Side-chain changes in a minibinder against a DNA processing protein

The target, a DNA processing protein or one domain of it, had the sequence: MLPKYMNPATYTPDQLLGPLNAVERKHAPEHLYVAGDLGILQSGARVAIVGARQASPAGLARARKLAARLVREGAVVVSGLALGIDTAAHTAAIAAGGRTIAVIGTPLERAYPRENELLQARIASDHLLVSQFPPGTKTQRFHFPQRNRTMALISDATVIIEAGETSGSLSQGWEALRLGRLLYITHAVARDPALKWPASMLDYGARILSSASLGDFLDALPPREPVSVNAAVPF

The starting binder, 74 residues long, had the sequence: MTRIERERAKLEKFKEDYLKALVFYYMEDVANMGDGEDLDPEEDFQGFLEYLEEQREEVLEIIAERIEELKAEE

Computed backbone of the complex, before any changes:
């Protein structure tokens, strides 16, 4: 494991995502280190599914249902390999026969949380694993909010399934809004009177995801065309 | 309030919410990662403070640029 990450495949964000605008460039990482199938980046719209590490059974079910639906629509499920919502989204996307991208706060050779070590290895082998942290980087806690910014940059849309008032997943929601990316929060969270954060995000442009709005959400996603291996990334 | 004053107030609120979310993420990680990891707590916290200040400075720059754009539209 360690030797295969000594010289990982390395790209700039421009090489993977196309030219960045001025807002995107201010916070974009200098390099992205990858393992797996780069073709996944162009195989469909990229939708991040994020939320609480200690999610309710209903939250986990919503994450799994959305991930499976996105796979049927040809979209790519993006998440961060955290416990809870992230894990549910990845595993449901894989179980549905779809593609997933994991954006992590550790270098490629390290898994966090340890519970997801095998899932991370599966994603590195059969899907796409992405890190902005060079091999050998000593992991710091602030690398995880940094990772959330990169995940928002890579994604066309972010969906917050379930999050408490102090959940770290909220940092990705705010970054999605800063970038002008689509941000959706579930109806259940939007209507929870104990939470104050949903009203703030809605005021700044977040939208509510519900059974009634699912079609509108899917229609708002950009189309993606495959990039041939011989054409690489057209920059 | 003028249009520019209203927009500045919204951007300052966004800055506050963004920076709070970073602090909450850090605090959640402290509770979940435990003391037994390969982390020096003092170095980790100092790195977080430096990161937070960098984000604050960058957001302030973005706000200033947006306000100048609005002034040019008048």
């Amino acid at each position: 494991m360690l030797p295969k990450y000594m010289n990982p495949a390395t790209y700039t964000p421009d090489q993977l995502l196309g030219p960045l605008n001025a807002v995107e460039r201010k916070h974009a990482p200098e390099h992205l280190y990858v393992a797996g199938d780069l073709g996944i980046l162009q195989s469909g719209a990229r939708v991040a599914i994020v939320g609480a590490r200690q999610a309710s059974p209903a939250g986990l079910a919503r994450a799994r249902k959305l991930a499976a639906r996105l796979v049927r629509e040809g979209a790519v499920v993006v998440s961060g390999l955290a416990l809870g919502i992230d894990t549910a989204a990845h595993t449901a996307a894989i179980a549905a026969g779809g593609r997933t991208i994991a954006v992590i706060g550790t270098p490629l050779e390290r898994a966090y949380p340890r519970e997801n070590e095998l899932l991370q290895a599966r994603i590195a082998s059969d899907h796409l694993l992405v890190s902005q942290f060079p091999p050998g980087t000593k992991t710091q806690r602030f690398h995880f909010p940094q990772r959330n910014r990169t995940m928002a940059l890579i994604s066309d849309a972010t969906v917050i399934i379930e999050a408490g008032e102090t959940s770290g997943s909220l940092s990705q929601g705010w970054e999605a809004l800063r970038l002008g990316r689509l941000l959706y929060i579930t109806h259940a969270v939007a209507r929870d009177p104990a939470l104050k954060w949903p009203a703030s995000m809605l005021d700044y442009g977040a939208r509510i995801l519900s059974s009634a709005s699912l079609g509108d959400f899917l229609d708002a996603l950009p189309p993606r065309e495959p990039v041939s291996v011989n054409a690489a990334v057209p920059f | 309030m003028t249009r520019i004053e209203r927009e500045r107030a919204k951007l300052e609120k966004f800055k506050e919410d963004y920076l709070k979310a970073l602090v909450f993420y850090y605090m959640e990680d402290v509770a979940n990662m435990g003391d037994g990891e390969d982390l020096d707590p003092e170095e980790d916290f100092q790195g977080f403070l430096e990161y937070l200040e960098e984000q604050r400075e960058e957001v302030l720059e973005i706000i200033a640029e947006r306000i100048e754009e609005l002034k040019a539209e008048e």

The site on the target combined aromatic and basic surfaces. Trp174 and Tyr204 formed one aromatic patch, flanked by Arg178, while Tyr112, Phe142 and Phe144 lay around Arg141. Lys26, Arg53 and Arg149 added further positive charge. The binder met this surface with two helices and the loop between them. All structures and outcomes described here were model predictions rather than experimental results. Each round changed the best binder so far, called the incumbent, and was judged against it.

The first round changed binder Asp17, which rested against target Trp174, to Leu. Compared with the starting design, this produced much tighter predicted binding, and the variant became the incumbent. Leucine kept the Trp174 contact, and binder Lys10 gained a hydrogen bond to the backbone of target Asp203. A hydrocarbon side chain probably suited the indole ring better than a carboxylate, which is costly to withdraw from water.

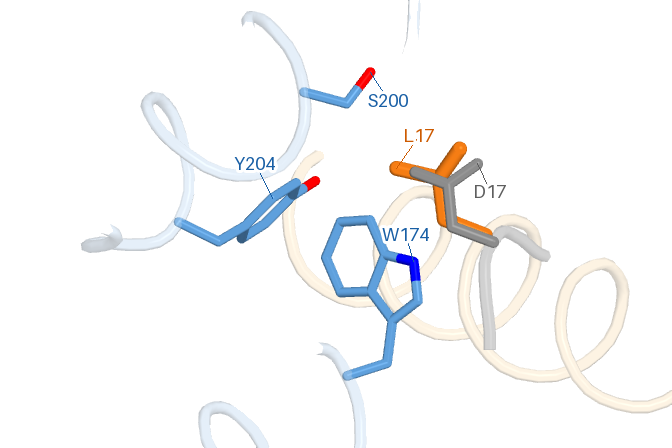
Asp17 to Leu, with the old side chain in gray, the new one in orange, and target Trp174, Ser200 and Tyr204 in blue. These views use one predicted model apiece and draw its polar contacts as dashes; a bond that most other predictions lack is treated as absent in the text.

The second round changed Asp44 to Lys. The aspartate lay against target Gln140 and Arg141, holding the arginine by both a salt bridge and a hydrogen bond to its backbone. The predicted outcome was a large loss of affinity, and the incumbent stood. The variant could not be placed reliably on the target, so its contacts were unknown, but a positive charge facing Arg141 plausibly turned attraction into repulsion.

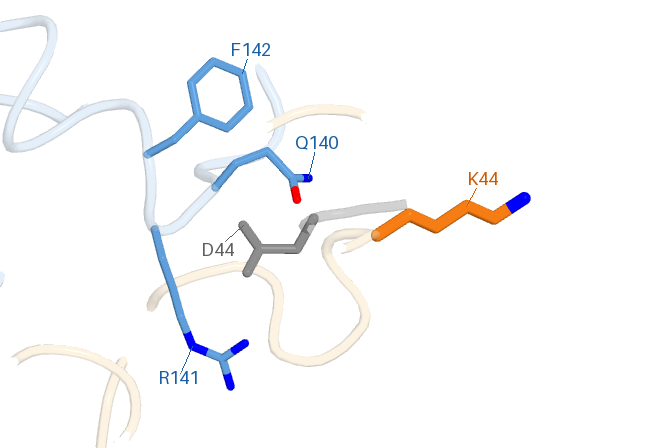
Asp44 to Lys, laid onto the earlier design's pose beside target Gln140, Arg141 and Phe142.

Tyr25 to Ser replaced a ring that touched target Phe144, Pro145 and Gly168 and hydrogen-bonded to Arg147. The change left a stronger binder in prediction and was carried forward. Serine retained only the Pro145 and Gly168 contacts, but binder Ala21 now met target Trp174, and binder Asp44 bonded to the backbone of target Phe142. The smaller residue may have let the binder settle more closely.

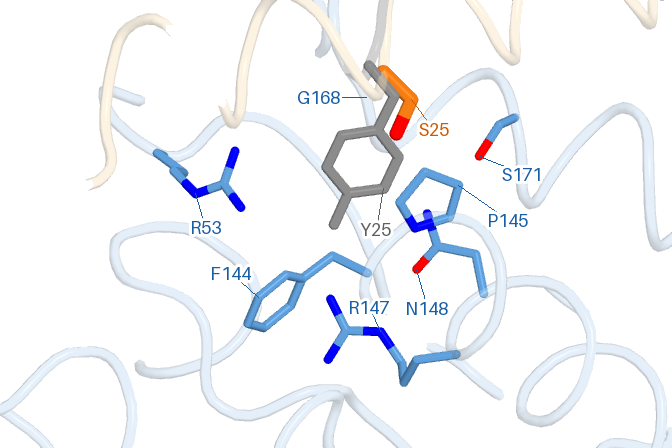
Tyr25 to Ser near target Phe144, Pro145, Arg147 and Gly168.

Next came Phe14 to Asp, where the ring had lain against target Trp174, Arg178 and Tyr204. With this change the binder was modelled to grip the target far less well, and it was set aside. Aspartate reached only Tyr204, and binder Lys10 lost its hydrogen bonds to target Asp203 and Tyr204. A short, charged group apparently could not replace the broad nonpolar surface that had covered this patch.

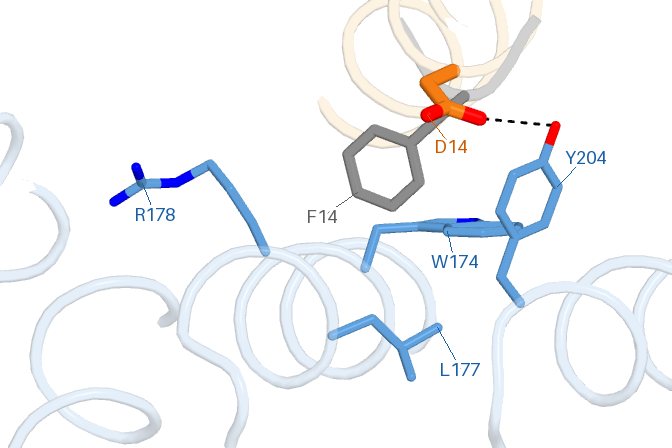
Phe14 to Asp among target Trp174, Leu177, Arg178 and Tyr204.

The fifth round paired Tyr18 to Glu with Gln55 to Tyr. Tyr18 touched target Trp174 and hydrogen-bonded to Glu175 and Arg178, while binder Gln55 bonded to target Arg149 and Arg178. The pair pushed predicted binding neither up nor down and was not kept. Glu18 formed salt bridges with both arginines but sat near the like charge of target Glu175, and Tyr55 found no lasting partner. Binder Glu58 also lost its bridge to target Arg149, so gains and losses may have cancelled.

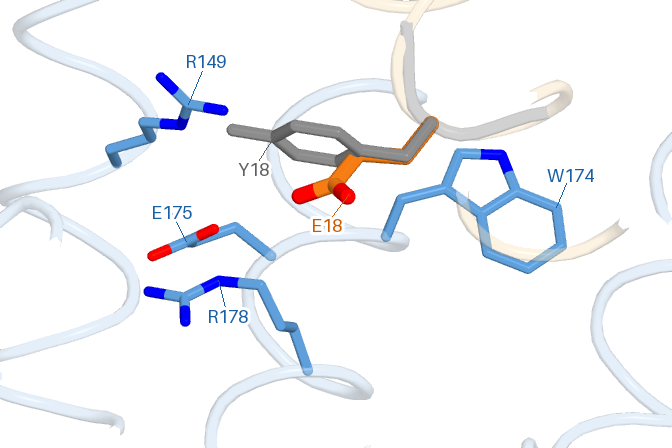
Tyr18 to Glu with target Arg149, Trp174, Glu175 and Arg178.

Asp29 to Met and Ile62 to Glu were also made together. Asp29 had formed a salt bridge with target Arg53 and touched Phe144, whereas Ile62 only grazed target Val23 and Arg178. The binder bearing both was predicted to engage the target more tightly than the incumbent, which it replaced. Met29 lay against target Tyr112, Arg141 and Phe144, and Glu62 paired with target Arg178. Wider nonpolar contact, the new charge pair or both could have been responsible, since neither change was tried alone.

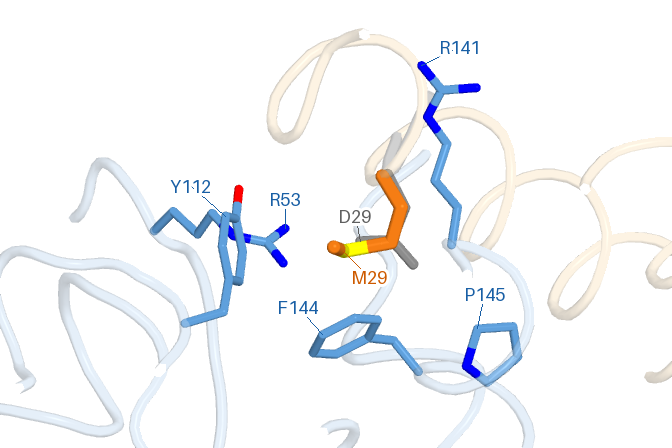
Asp29 to Met with target Arg53, Tyr112, Arg141 and Phe144.

Glu65 to Lys reversed the charge of a residue salt-bridged to target Lys26. This produced predicted binding equivalent to that of the incumbent, which stayed. Lys65 made no stable contact, but binder Glu61 took up the bridge to Lys26, which probably compensated.

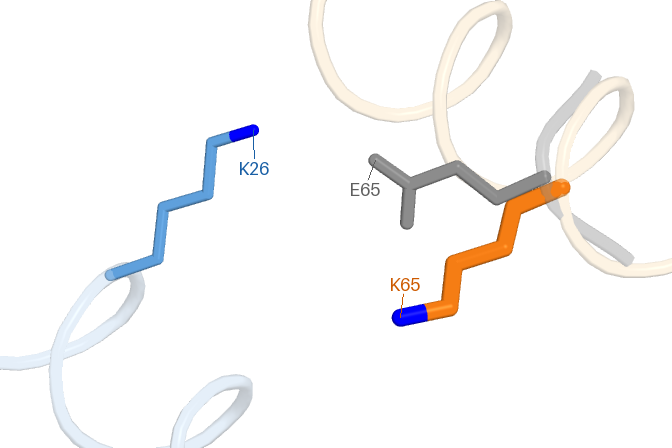
Glu65 to Lys beside target Lys26.

In the binder's loop, Leu39, which leaned on target Gln140 and Arg141, was changed to Met. The prediction was no appreciable change in affinity, and leucine was retained. Methionine touched the same two residues, suggesting that either nonpolar chain could serve.

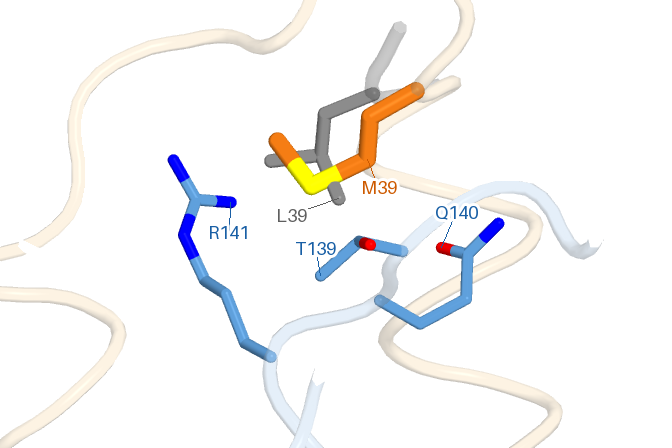
Leu39 to Met beside target Thr139, Gln140 and Arg141.

The ninth round combined Lys10 to Arg with Phe24 to Leu. Lys10 contacted target Tyr204 and bonded to the backbone of Asp203, while Phe24 rested on target Thr166. The changes left an equally good binder in the model and were not adopted. Arg10 kept the Tyr204 contacts without the Asp203 bond, and Leu24 still reached Thr166, so these conservative replacements seemed to preserve what mattered.

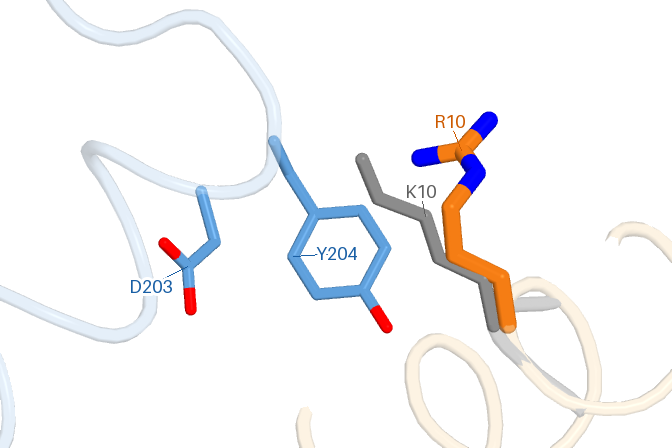
Lys10 to Arg near target Asp203 and Tyr204.

Glu43 to Leu was then tried with Glu65 to Ser. The first glutamate only brushed target Gln140, and the second paired with target Lys26. With both changes the binder was expected to grip about as well as before, so the incumbent remained. Leu43 made glancing contact with target Gln140 and Phe142, probably too little to matter. Ser65 had no steady partner, and binder Glu61 again took over the salt bridge.

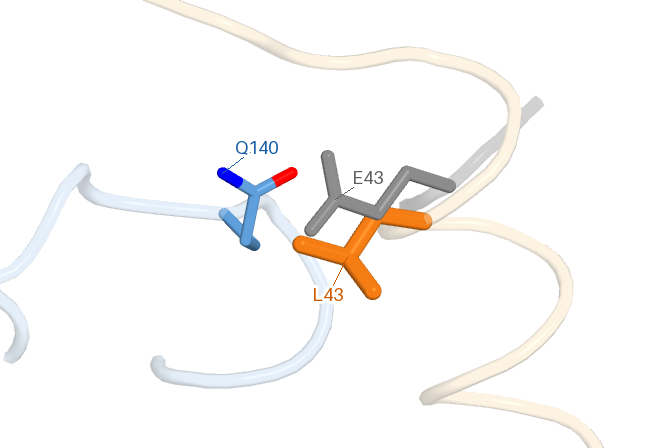
Glu43 to Leu beside target Gln140.

Tyr18 to His altered the ring that faced target Trp174, Glu175 and Arg178. In essence, this moved computed binding nowhere, and tyrosine was kept. Histidine touched all three residues and preserved the hydrogen bond to Arg178, though not the one to Glu175, which therefore appeared dispensable.

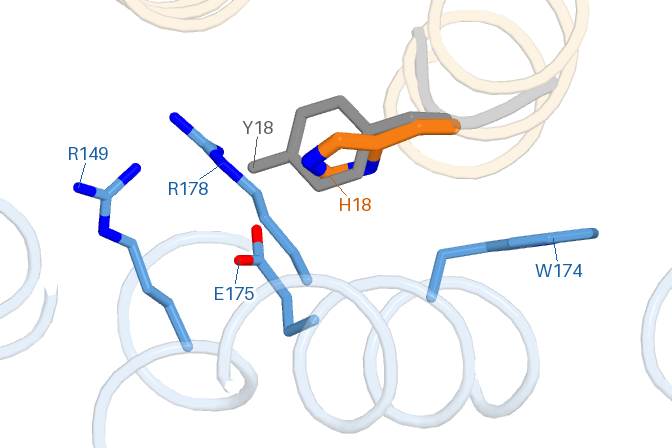
Tyr18 to His with target Arg149, Trp174, Glu175 and Arg178.

The twelfth round changed Pro41, a residue of the second helix with no consistent target contact, to Val. The resulting binder was predicted to engage the target as tightly as the incumbent and did not displace it. Valine only skimmed target Arg141, consistent with a peripheral position, and a salt bridge from binder Asp38 to target Arg110 disappeared without evident cost.

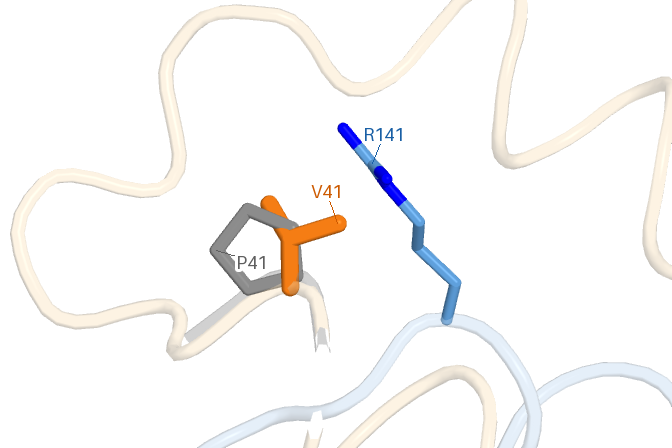
Pro41 to Val near target Arg141.

Val30 to Gln put a polar side chain where valine had rested on target Arg141. Modelled binding was equivalent to that of the incumbent, which was retained. Glutamine made the same contact, perhaps through its methylene groups, and added no hydrogen bond to the target.

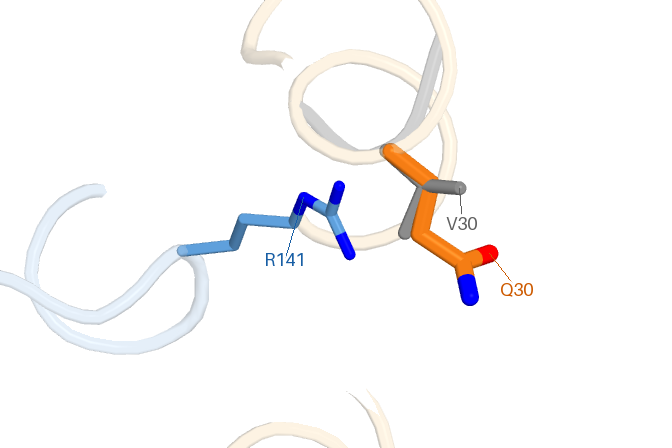
Val30 to Gln beside target Arg141.

Tyr26 to Trp enlarged a ring lying against target Arg141 and Phe142. Predicted affinity was essentially unchanged, and the variant was not taken forward. Binder Asp44 gained a backbone hydrogen bond to target Gln140, but tryptophan itself met the same two partners, so its extra area probably found little more to cover.

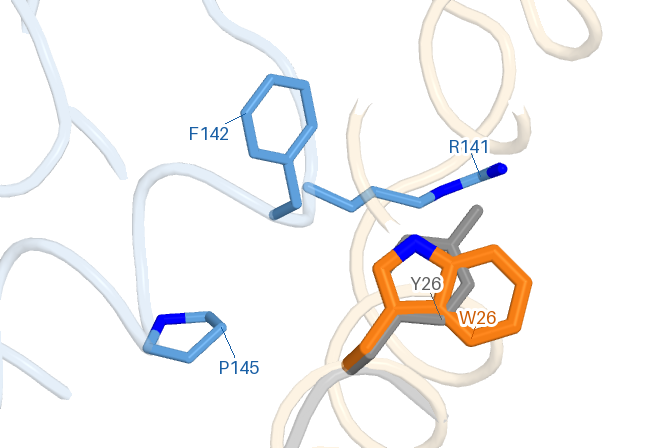
Tyr26 to Trp with target Arg141, Phe142 and Pro145.

Asn32, whose backbone hydrogen-bonded to target Tyr112, was changed to Leu. This left a binder of about equal predicted strength, and the incumbent held. The bond survived, as main-chain interactions often do, and a new contact with target Arg53 seemingly added little.

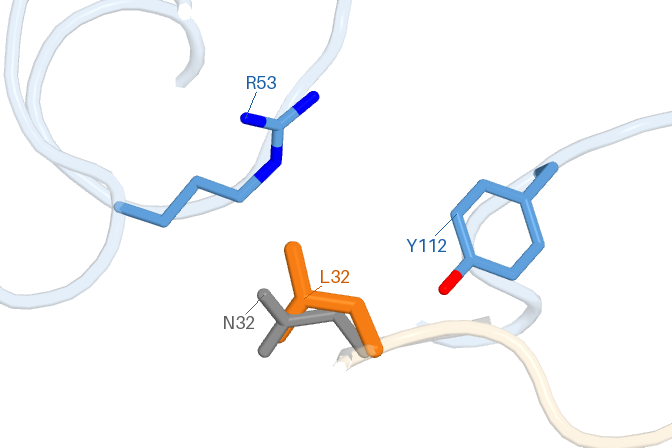
Asn32 to Leu near target Arg53 and Tyr112.

Tyr18 to Val placed a small branched residue where the ring had contacted target Trp174, Glu175 and Arg178. With valine, the binder's predicted grip was about the same, and the change was not kept. Val18 touched only Arg178, while binder Leu17 and Leu22 gained contacts with target Ser200 and Pro145, respectively. Together with the glutamate and histidine variants, this suggested that the tyrosine's many contacts were readily compensated.

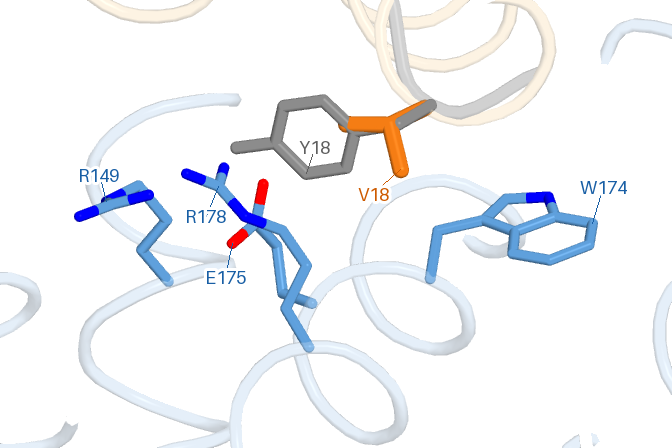
Tyr18 to Val with target Arg149, Trp174, Glu175 and Arg178.

The best design overall was the incumbent from the sixth round, carrying Asp17 to Leu, Tyr25 to Ser, Asp29 to Met and Ile62 to Glu. It was predicted to bind far better than the starting design, and its interface was modelled with confidence.

Its sequence was: MTRIERERAKLEKFKELYLKALVFSYMEMVANMGDGEDLDPEEDFQGFLEYLEEQREEVLEEIAERIEELKAEE

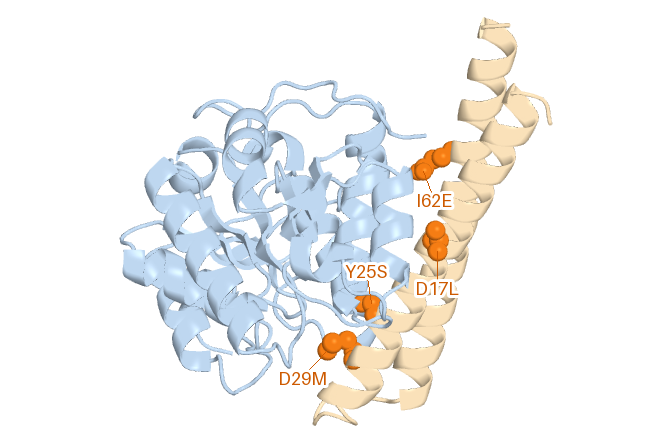
The final complex, with the target in pale blue, the binder in pale orange and the side chains that differ from the start as orange spheres.

The predictions favored a binder anchored in two places. At target Trp174 and Tyr204, they preferred nonpolar side chains, with binder Phe14 and Leu17 each far ahead of aspartate. At target Arg141, they favored the acidic binder Asp44, which engaged both side chain and backbone. They also preferred a small residue at binder position 25 and, as a pair, methionine at 29 against the target's aromatic rings and glutamate at 62 opposite target Arg178.

Binder positions 10, 18, 24, 26, 30, 32, 39, 41, 43, 55 and 65 tolerated the replacements tried, some only tested in pairs, so a contact alone was a poor guide to a residue's importance. The choices to avoid, on these predictions, were aspartate against the Trp174 patch, a positive charge at position 44 and a bulky ring at position 25.